User: The target is an aminoglycoside phosphotransferase domain-containing protein.

Target sequence: MRIDWTALPEAVTTEVAGRVGGTHVTPATTGDHAEIAASVTGTNGRVFVKAASTDFAVRSLRFELRVSEALSGPLSPVVLWHFEAADWLVVGYEHCEGPHADLSPGSPDLDLLGQALTVLGKTPTLDVPLFSPKARLGFEHPTMNGDALVHTDLGPANLIVTPHGLRIVDWAMATKAAPWVELAMLTPWLISAGHTPEQADRWLARHPAWQSTDPGVLDYFATKNAEKWASKAAGSTAAWIHDLAAWTSKWSTYRLRTSNTASTN

Starting binder: MIRREGNRILFFDDDGQLVGSVELDDLDDFFVSFIRVFFSGDPGDDASDFFDDFDDDKLLEFLREYQEKRRRR

The predicted pose of the binder on its target:
């Protein structure tokens, strides 16, 4: 439930202004888990500020904060500071300057994403609480479990191309899982960007975690994820939910056709 | 008392009467994932910090407030 910056307690806005050296606020168009998400600009630079006061919003922001601190760059924005005032949790992140990634076929940003996925897959197990795949997704298979850090929400809005490389933001859904789970969850975003399901699979197949995964498990994931989004779409008129239902359906339909063809071979 | 039945959360009063329900698909993704951890009993990692000062009564309070806000829409 997003609120306006001016509704924040003076104790919060005064502390932020002191840390940033100013009060020029630009609300974010994304980052919808926090009650506040905005860039604040002042003499000390530009800081992306998230803030929360309700019980679940604080728990979500505290989870994101702990993941972001444990990552400590270069893939994630640096946590510059955090404080509590007037029952608000407030976090200041490094501002990431640049466009959102273009994931369309042939885009050089796909190479940046591939490099980031490689780095993420080699990241040591974080010593923080993370979701399990079952908790994150609502379905399970034994091969989904693992020790890798998985973001689970790598749409373009969470991918920023900076002069220093790709940055991944919004770690509120971070999951401890097998690395292939991240790749499978990326498929609707590749299709959204204009890949056919075959093109998406071909790009994903260049990654070792995909190559080492039983195709039948990928088929299972495609089916279950499409069922999840179809169920959400049945209860909603929101265009973005129906888009995800369509994108996941295109991938699952492709997987089933290909699996049936492969089985006859 | 609260109970998960498939894709729904059911809540009951002290007399065991059903007083409300919420579809998991209606909740924000973080809340859905949090609730799955709460009911699973086996979150995979130590989830103690997630649930500090959070019990069945707090979850019930949250779900009742959520349902009240949805009725007003």
């Amino acid at each position: 439930m997003r609120i306006d910056w001016t509704a924040l307690p003076e104790a919060v806005t005064t502390e932020v202004a002191g840390r940033v050296g100013g009060t020029h606020v630009t609300p974010a168009t994304t980052g919808d888990h926090a009650e506040i998400a905005a860039s604040v600009t002042g003499t000390n630079g530009r800081v992306f500020v998230k803030a929360a006061s309700t019980d679940f919003a604080v728990r979500s922001l505290r989870f994101e904060l702990r993941v972001s601190e444990a990552l400590s760059g270069p893939l994630s924005p640096v946590v510059l500071w955090h404080f509590e005032a007037a029952d608000w949790l407030v976090v200041g992140y490094e501002h990431c300057e640049g466009p959102h990634a273009d994931l369309s076929p042939g885009s050089p940003d796909l190479d940046l994403l591939g490099q980031a996925l490689t780095v993420l897959g080699k990241t040591p197990t974080l010593d923080v609480p993370l979701f399990s795949p079952k908790a994150r997704l609502g379905f399970e298979h034994p091969t989904m479990n693992g020790d890798a850090l998985v973001h689970t929400d790598l749409g373009p809005a969470n991918l920023i191309v900076t002069p220093h490389g790709l940055r991944i933001v919004d770690w509120a859904m971070a999951t401890k899982a097998a690395p292939w789970v991240e790749l499978a969850m990326l498929t609707p975003w590749l299709i959204s960007a204009g890949h056919t399901p075959e093109q998406a699979d071909r790009w994903l197949a260049r990654h070792p975690a995909w190559q080492s995964t039983d195709p039948g498990v990928l088929d299972y994931f495609a089916t279950k994820n499409a069922e999840k989004w179809a169920s959400k779409a049945a209860g909603s008129t929101a265009a973005w939910i129906h888009d995800l239902a369509a994108w996941t359906s295109k991938w699952s339909t492709y997987r089933l056709r290909t699996s049936n063809t492969a089985s006859t071979n | 008392m609260i109970r998960r039945e498939g894709n729904r959360i059911l809540f009951f009063d002290d007399d065991g009467q059903l007083v409300g329900s919420v579809e998991l698909d209606d909740l924000d993704d973080f809340f859905v994932s949090f609730i799955r951890v709460f009911f699973s009993g086996d979150p995979g990692d130590d989830a103690s910090d997630f649930f500090d000062d959070f019990d069945d009564d707090k979850l019930l309070e949250f779900l009742r407030e959520y349902q009240e806000k949805r009725r007003r829409r």

All structures and binding effects here are computed predictions, with no experimental measurements behind them.

The first trial gives the binder arginine in place of Asp28, leucine in place of Ser33 and glutamate in place of Asp45. What does that do to target engagement?

Model: Engagement is predicted to weaken. Neither design settles into a reliable pose, so contacts cannot explain the difference. The start remains the incumbent, the best design so far.

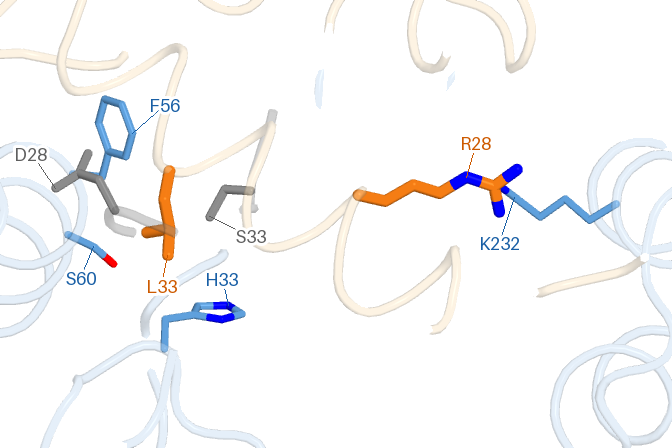
Leucine for Ser33 and arginine for Asp28 near target His33, Phe56, Ser60 and Lys232, with the old binder laid onto the new pose (old side chains gray, new orange, target blue). Each close-up shows one of several predicted models, with close polar atoms joined by dashes; only those that persist from model to model count as bonds in the text.

User: Are methionine in place of Arg36, proline in place of Asp49 and tryptophan in place of Phe54 likely to make the binder stickier?

Model: No, it is predicted to be less sticky, and the edits are dropped. Proline may strain the binder's second helix, but the pose is still too uncertain to support an explanation.

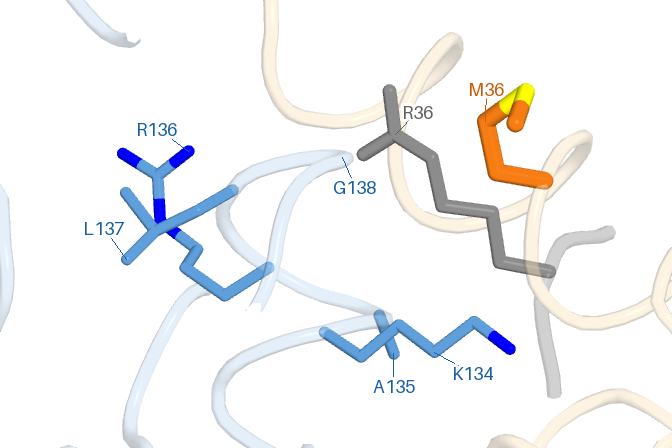
Methionine for Arg36, with target Lys134 through Gly138.

User: How would you categorise tyrosine in place of both Asp49 and Phe50?

Model: Affinity-enhancing, by prediction, and a well-defined pose now emerges. From the second helix, Tyr49 hydrogen-bonds to target Arg66 and rests against it and Pro129. Tyr50 lies against target Arg62, Phe63, Arg66 and Pro129, hydrogen-bonding to the Pro129 backbone and, through its own backbone, to Arg59. Tyrosine plausibly suits this mixed surface by offering both a ring and a hydroxyl. Both edits enter the incumbent.

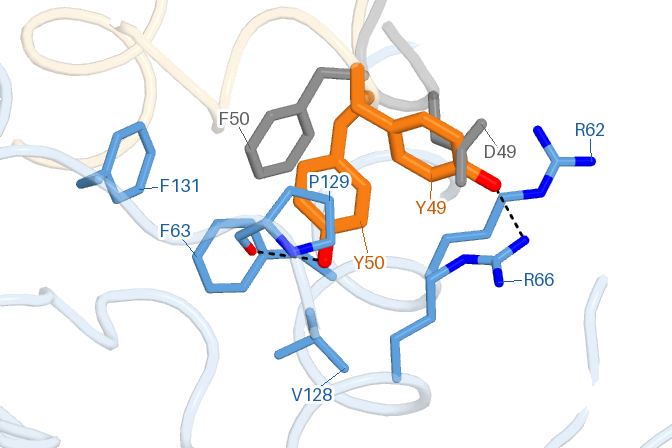
Tyrosines for Asp49 and Phe50, with target Arg62, Phe63, Arg66 and Pro129.

User: Is it true that leucine in place of Asn7 and threonine in place of Asp25 would leave binding unaffected?

Model: Yes, essentially unaffected in the model. Loop position 7 only grazes target Ser231 either way. Thr25 loses the aspartate's hydrogen bond to Ser231 but still sits against it and Lys232, while binder Phe34 gains contact with target Arg59. The incumbent stays.

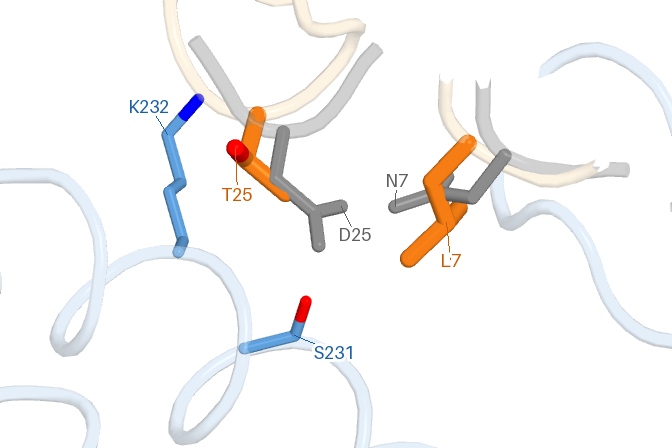
Threonine for Asp25 and leucine for Asn7, with target Ser231 and Lys232.

User: Predict the consequence of glycine in place of Leu27 and tyrosine in place of Phe62.

Model: Probably far weaker engagement, with no dependable pose left. In the incumbent, the Leu27 backbone hydrogen-bonds to target Lys232, and Phe62, in the third helix, touches target Phe56. Glycine may loosen the loop, or the added hydroxyl may fit poorly. Neither edit is kept.

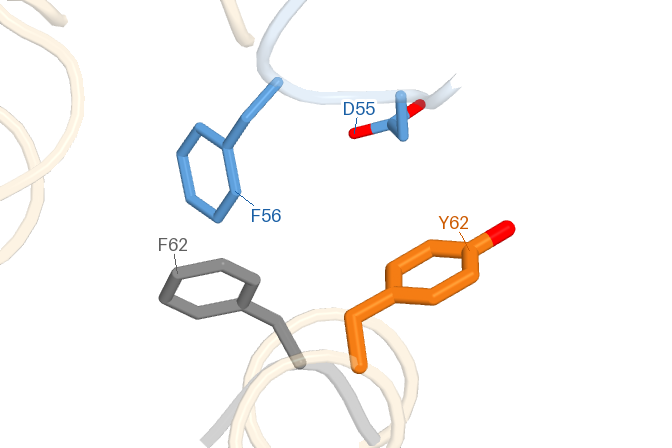
Tyrosine for Phe62 near target Asp55 and Phe56, with the variant laid onto the earlier pose.

User: Would glutamine in place of Asp29, isoleucine in place of Val32 and leucine in place of Arg70 make it stickier?

Model: No, likely less sticky, so the incumbent holds. Asp29, in the first helix, forms salt bridges with target Arg136, Lys228 and Lys232, whereas neutral glutamine merely leans on Met173. Leu70 loses the arginine's hydrogen bond to the target's Gly235 backbone, and Ile32 adds only a faint touch on Lys232. The lost charge pairing is a plausible cause, though it is not isolated.

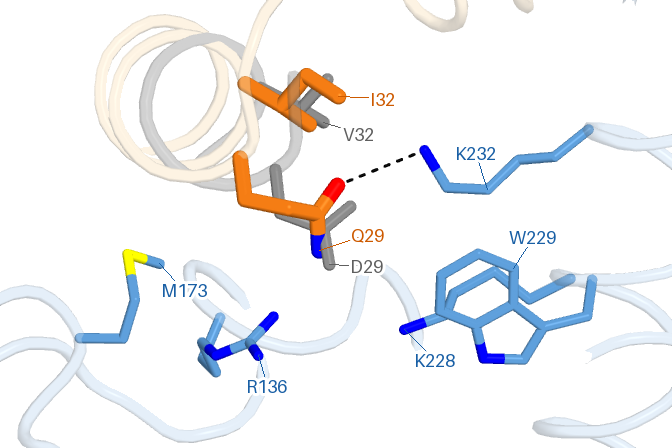
Glutamine for Asp29 and isoleucine for Val32, with target Arg136, Met173, Lys228 and Lys232.

User: Categorise threonine in place of Asp29, glutamine in place of Ala47 and glutamate in place of Arg70.

Model: Strongly affinity-reducing, as computed, and the pose becomes unreliable. The edits remove the acid facing the target's basic cluster and reverse the charge that reaches its Gly235 backbone. They also enlarge Ala47, which sits against target Phe131 and shares a backbone hydrogen bond with Leu130. Any of these could matter, and all are discarded.

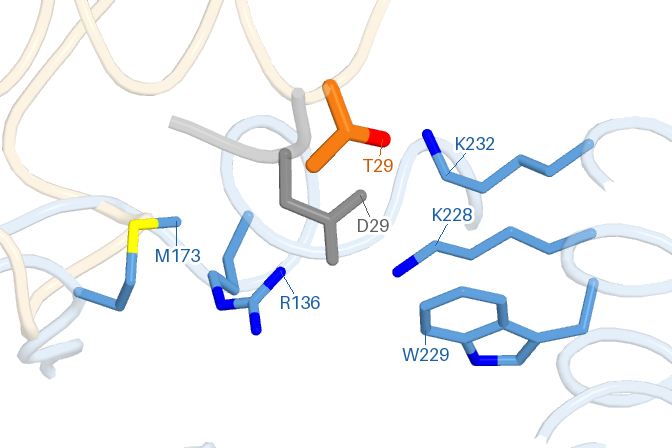
Threonine for Asp29 near target Arg136, Lys228 and Lys232, with the variant laid onto the earlier pose.

User: Would binding be unaffected by leucine in place of Phe30, methionine in place of Ser33 and leucine in place of Phe54?

Model: No, predicted binding rises. Ser33 touches target Phe131 and hydrogen-bonds to the backbone of Ala135 and Arg136. Methionine instead packs against those residues and Met173, perhaps filling the space better. Leu30 gives up the phenylalanine's contacts with target Phe56, Ser60 and Phe131, keeps Met173, and reaches His33 and Ala172. Leu54, in a loop, leaves target Asp55 and Phe56 but retains Arg59. Binder Phe34 also meets Arg59, while Ala47 loses its backbone bond. The edits join the incumbent and share the credit.

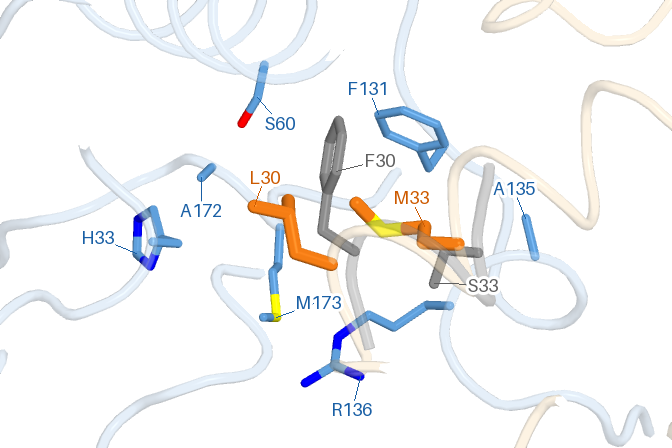
Leucine for Phe30 and methionine for Ser33, with target His33, Phe131, Ala135, Arg136 and Met173.

User: What follows from lysine in place of Leu27, glutamate in place of Asp29 and leucine in place of Tyr49?

Model: Probably weaker engagement, so none is adopted. Glu29 preserves the salt bridges, but Leu49 loses target Arg66 and keeps only Pro129. Lys27 touches target Ile241, and the backbone bond to Lys232 passes to binder Asp26. Binder Leu54, Lys58 and Arg70 also lose their links to target Arg59, Asp55 and Gly235, respectively. Keeping the acid is apparently not enough to offset the rest.

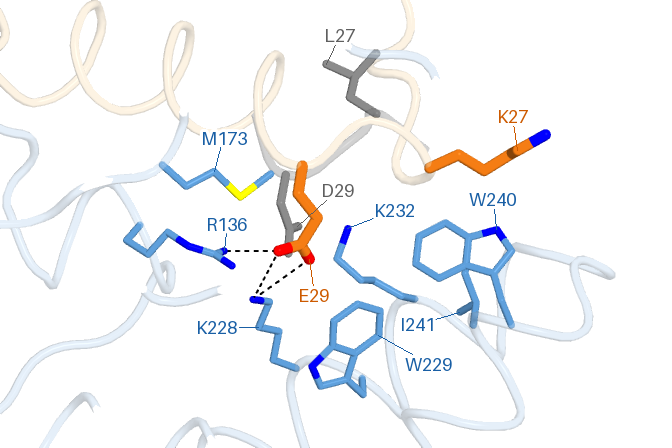
Glutamate for Asp29 and lysine for Leu27, with target Arg136, Lys228, Lys232 and Ile241.

User: Are leucine in place of Phe34 and glutamate in place of Phe62 likely to add stickiness?

Model: No, the model makes it less sticky. From the first helix, Phe34 spans target Phe56, Arg59, Ser60 and Phe131, while the smaller leucine reaches only the phenylalanines. Glu62 hydrogen-bonds to the backbone of target Asp55 but brings like charges together, and binder Lys58 loses its salt bridge to that aspartate. The incumbent is unchanged.

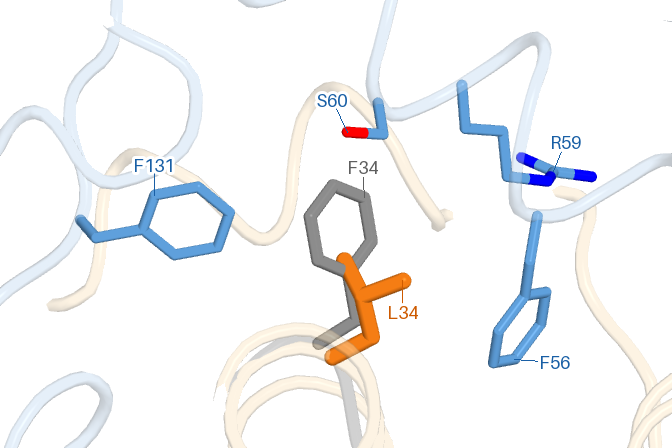
Leucine for Phe34, with target Phe56, Arg59, Ser60 and Phe131.

User: Which category fits leucine in place of Phe34 with valine in place of Phe62?

Model: Affinity-reducing, by prediction, and the pair is set aside. Leu34 again misses target Arg59 and Ser60, and Val62 touches Asp55 instead of Phe56. Binder Asp29 also loses target Lys228, and Arg70 loses Gly235. Since valine is uncharged, repulsion cannot account for both trials. The loss of aromatic bulk at either position could.

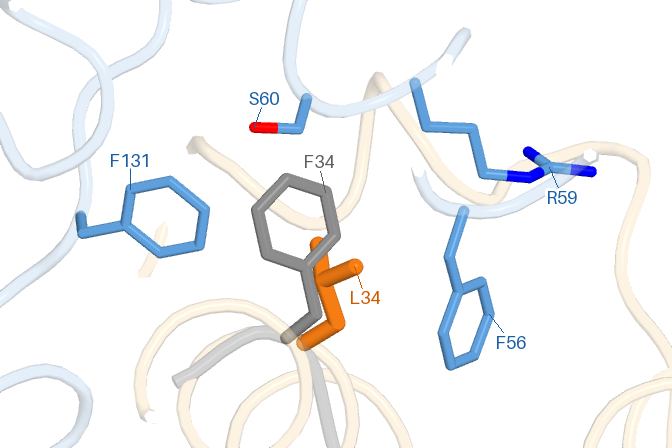
Leucine for Phe34, with target Phe56, Arg59, Ser60 and Phe131.

User: Is it true that phenylalanine in place of Tyr50 and proline in place of Asp53 would make no difference?

Model: No, binding is expected to drop, and the incumbent stands. Phe50 still lies against target Phe63 and Pro129, but has no hydroxyl to bond with the Pro129 backbone. Neighbouring Tyr49 loses its hydrogen bond to target Arg66. In the loop, Pro53 trades a salt bridge with target Arg59 for a backbone hydrogen bond. The missing hydroxyl and a stiffer loop are both candidate causes.

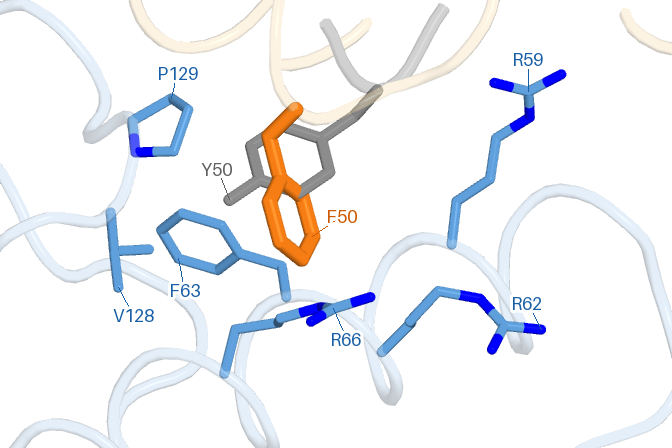
Phenylalanine for Tyr50, with target Arg59, Phe63, Arg66 and Pro129.

User: Predict the effect of tyrosine in place of Phe38 and glycine in place of Asp53.

Model: Probably stronger engagement, and both edits are carried forward. Position 38 has no lasting target contact before or after. Gly53 gives up the salt bridge and only brushes target Arg59, while the backbone of binder Asp52 now hydrogen-bonds to that arginine. Binder Lys58 loses its bridge to target Asp55. Glycine may let the loop settle more comfortably, but the contacts do not clearly explain the gain.

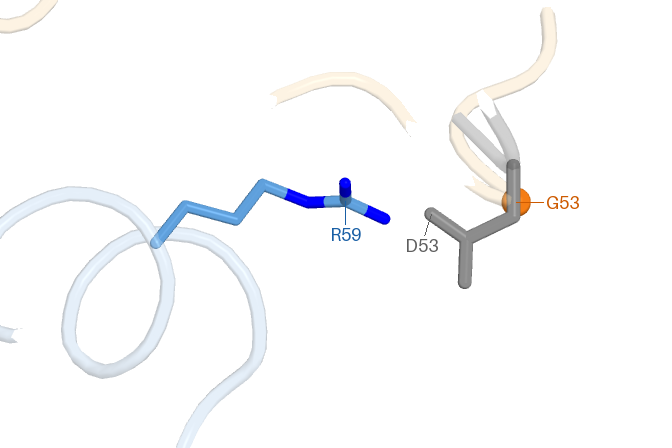
Glycine for Asp53, with target Arg59.

User: Is asparagine in place of Asp25 likely to make the binder stickier?

Model: No, likely less sticky, so aspartate stays. Asn25 keeps the hydrogen bond to target Ser231 and the packing against it and Lys232, even adding a backbone bond to Lys232. The contacts do not explain the loss. Charge alone is a doubtful answer, since the earlier variant with neutral threonine here fared about the same as its parent.

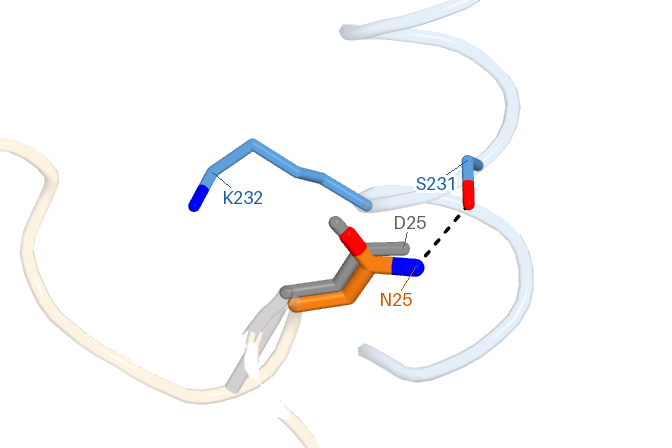
Asparagine for Asp25, with target Ser231 and Lys232.

User: Categorise leucine in place of Asp28.

Model: Sharply affinity-reducing in the prediction, with no trustworthy pose, so it is rejected. Asp28 makes no persistent target contact, which leaves the reason open. It lies just before the first helix, where aspartate often stabilises a helix start, so its role may be structural.

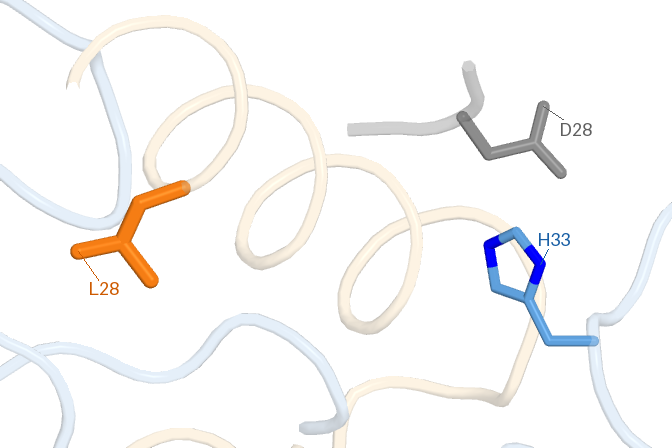
Leucine for Asp28 near target His33, with the variant laid onto the earlier pose.

User: Would isoleucine in place of Met33 and valine in place of Phe62 leave binding as it is?

Model: No, predicted binding falls steeply, and neither is kept. Ile33 touches the same target residues as methionine, while Val62 again trades target Phe56 for Asp55. Binder Phe34 loses target Ser60 and Phe131, and Asp29 loses Lys228. The branched isoleucine may shift the first helix, but the valine could also be responsible.

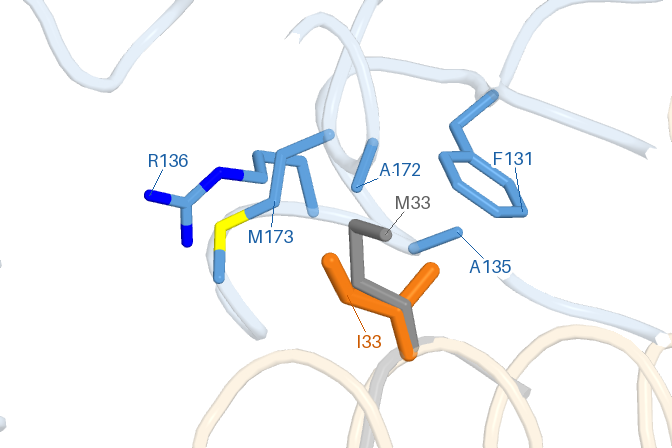
Isoleucine for Met33, with target Phe131, Ala135, Arg136 and Met173.

User: What does tryptophan in place of Phe34 do to engagement?

Model: It probably strengthens it, and Trp34 enters the incumbent. At this stage Phe34 touches target Arg59, Ser60 and Phe131, and the larger ring reaches Phe56 as well. Binder Leu30 also meets Phe56, and Lys58 regains its salt bridge with target Asp55. This edit comes alone, so the gain belongs to it, plausibly through fuller packing between the target's aromatic rings.

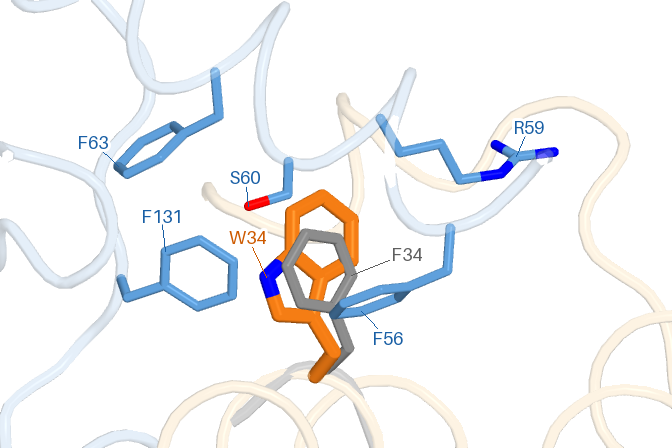
Tryptophan for Phe34, with target Phe56, Arg59, Ser60, Phe63 and Phe131.

User: Is glutamate in place of Asp57 likely to make it stickier?

Model: No, likely unchanged. Neither acid at this third-helix position makes sustained contact with the target, and the charge is the same. The incumbent keeps aspartate.

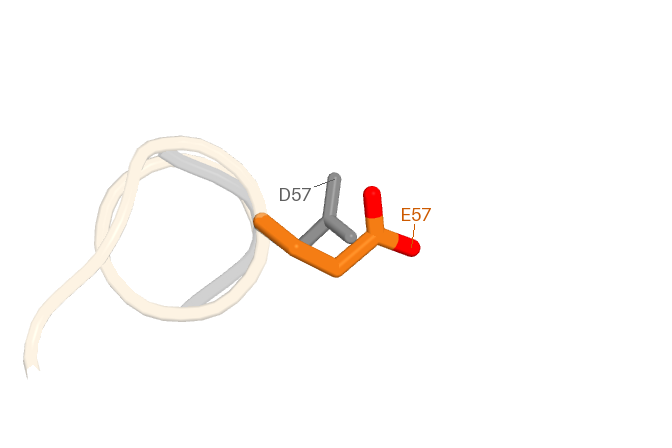
Glutamate for Asp57, with no target residue close enough to be drawn.

User: Which design is best overall?

Model: It is the incumbent carrying Leu30, Met33, Trp34, Tyr38, Tyr49, Tyr50, Gly53 and Leu54. It is predicted to bind far better than the start, with a confidently modelled interface.

Final binder: MIRREGNRILFFDDDGQLVGSVELDDLDDLFVMWIRVYFSGDPGDDASYYFDGLDDDKLLEFLREYQEKRRRR

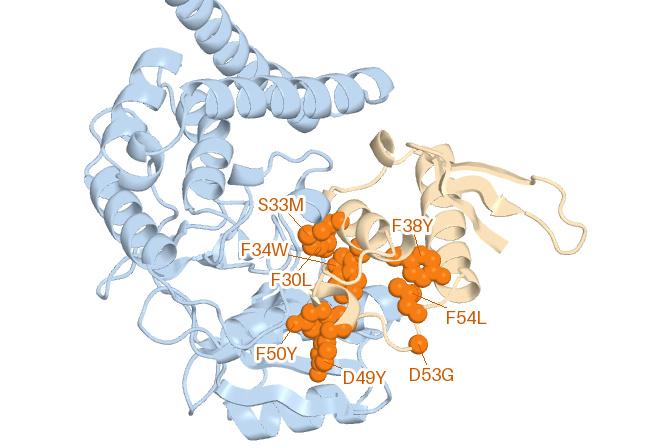
The whole final complex, with the target pale blue, the binder pale orange and side chains that differ from the start as orange spheres.

User: What does this target want from a binder?

Model: The predictions favor a hydrophobic face on the first helix, with Leu30 and Met33 around target Met173 and a large aromatic, tryptophan, at 34 against target Phe56 and Phe131. They favor tyrosines at 49 and 50, which pack and hydrogen-bond around target Arg66 and Pro129, and an acid at 29 facing target Arg136, Lys228 and Lys232.

At the edges, binder Asp25 and the Leu27 backbone hold the target's Ser231 and Lys232 patch, Asp46 pairs with target Lys176, Lys58 with Asp55, and Arg70 reaches Gly235. Glycine is accommodated at 53, beside target Arg59.

The clearest things to avoid are leucine at 28 and asparagine at 25, each predicted to weaken binding on its own. Neutralising 29, shrinking 34, placing isoleucine at 33, or replacing the binder's Leu27, Phe62, Arg70 or either interface tyrosine also looks unfavorable, though that evidence comes only from combined edits.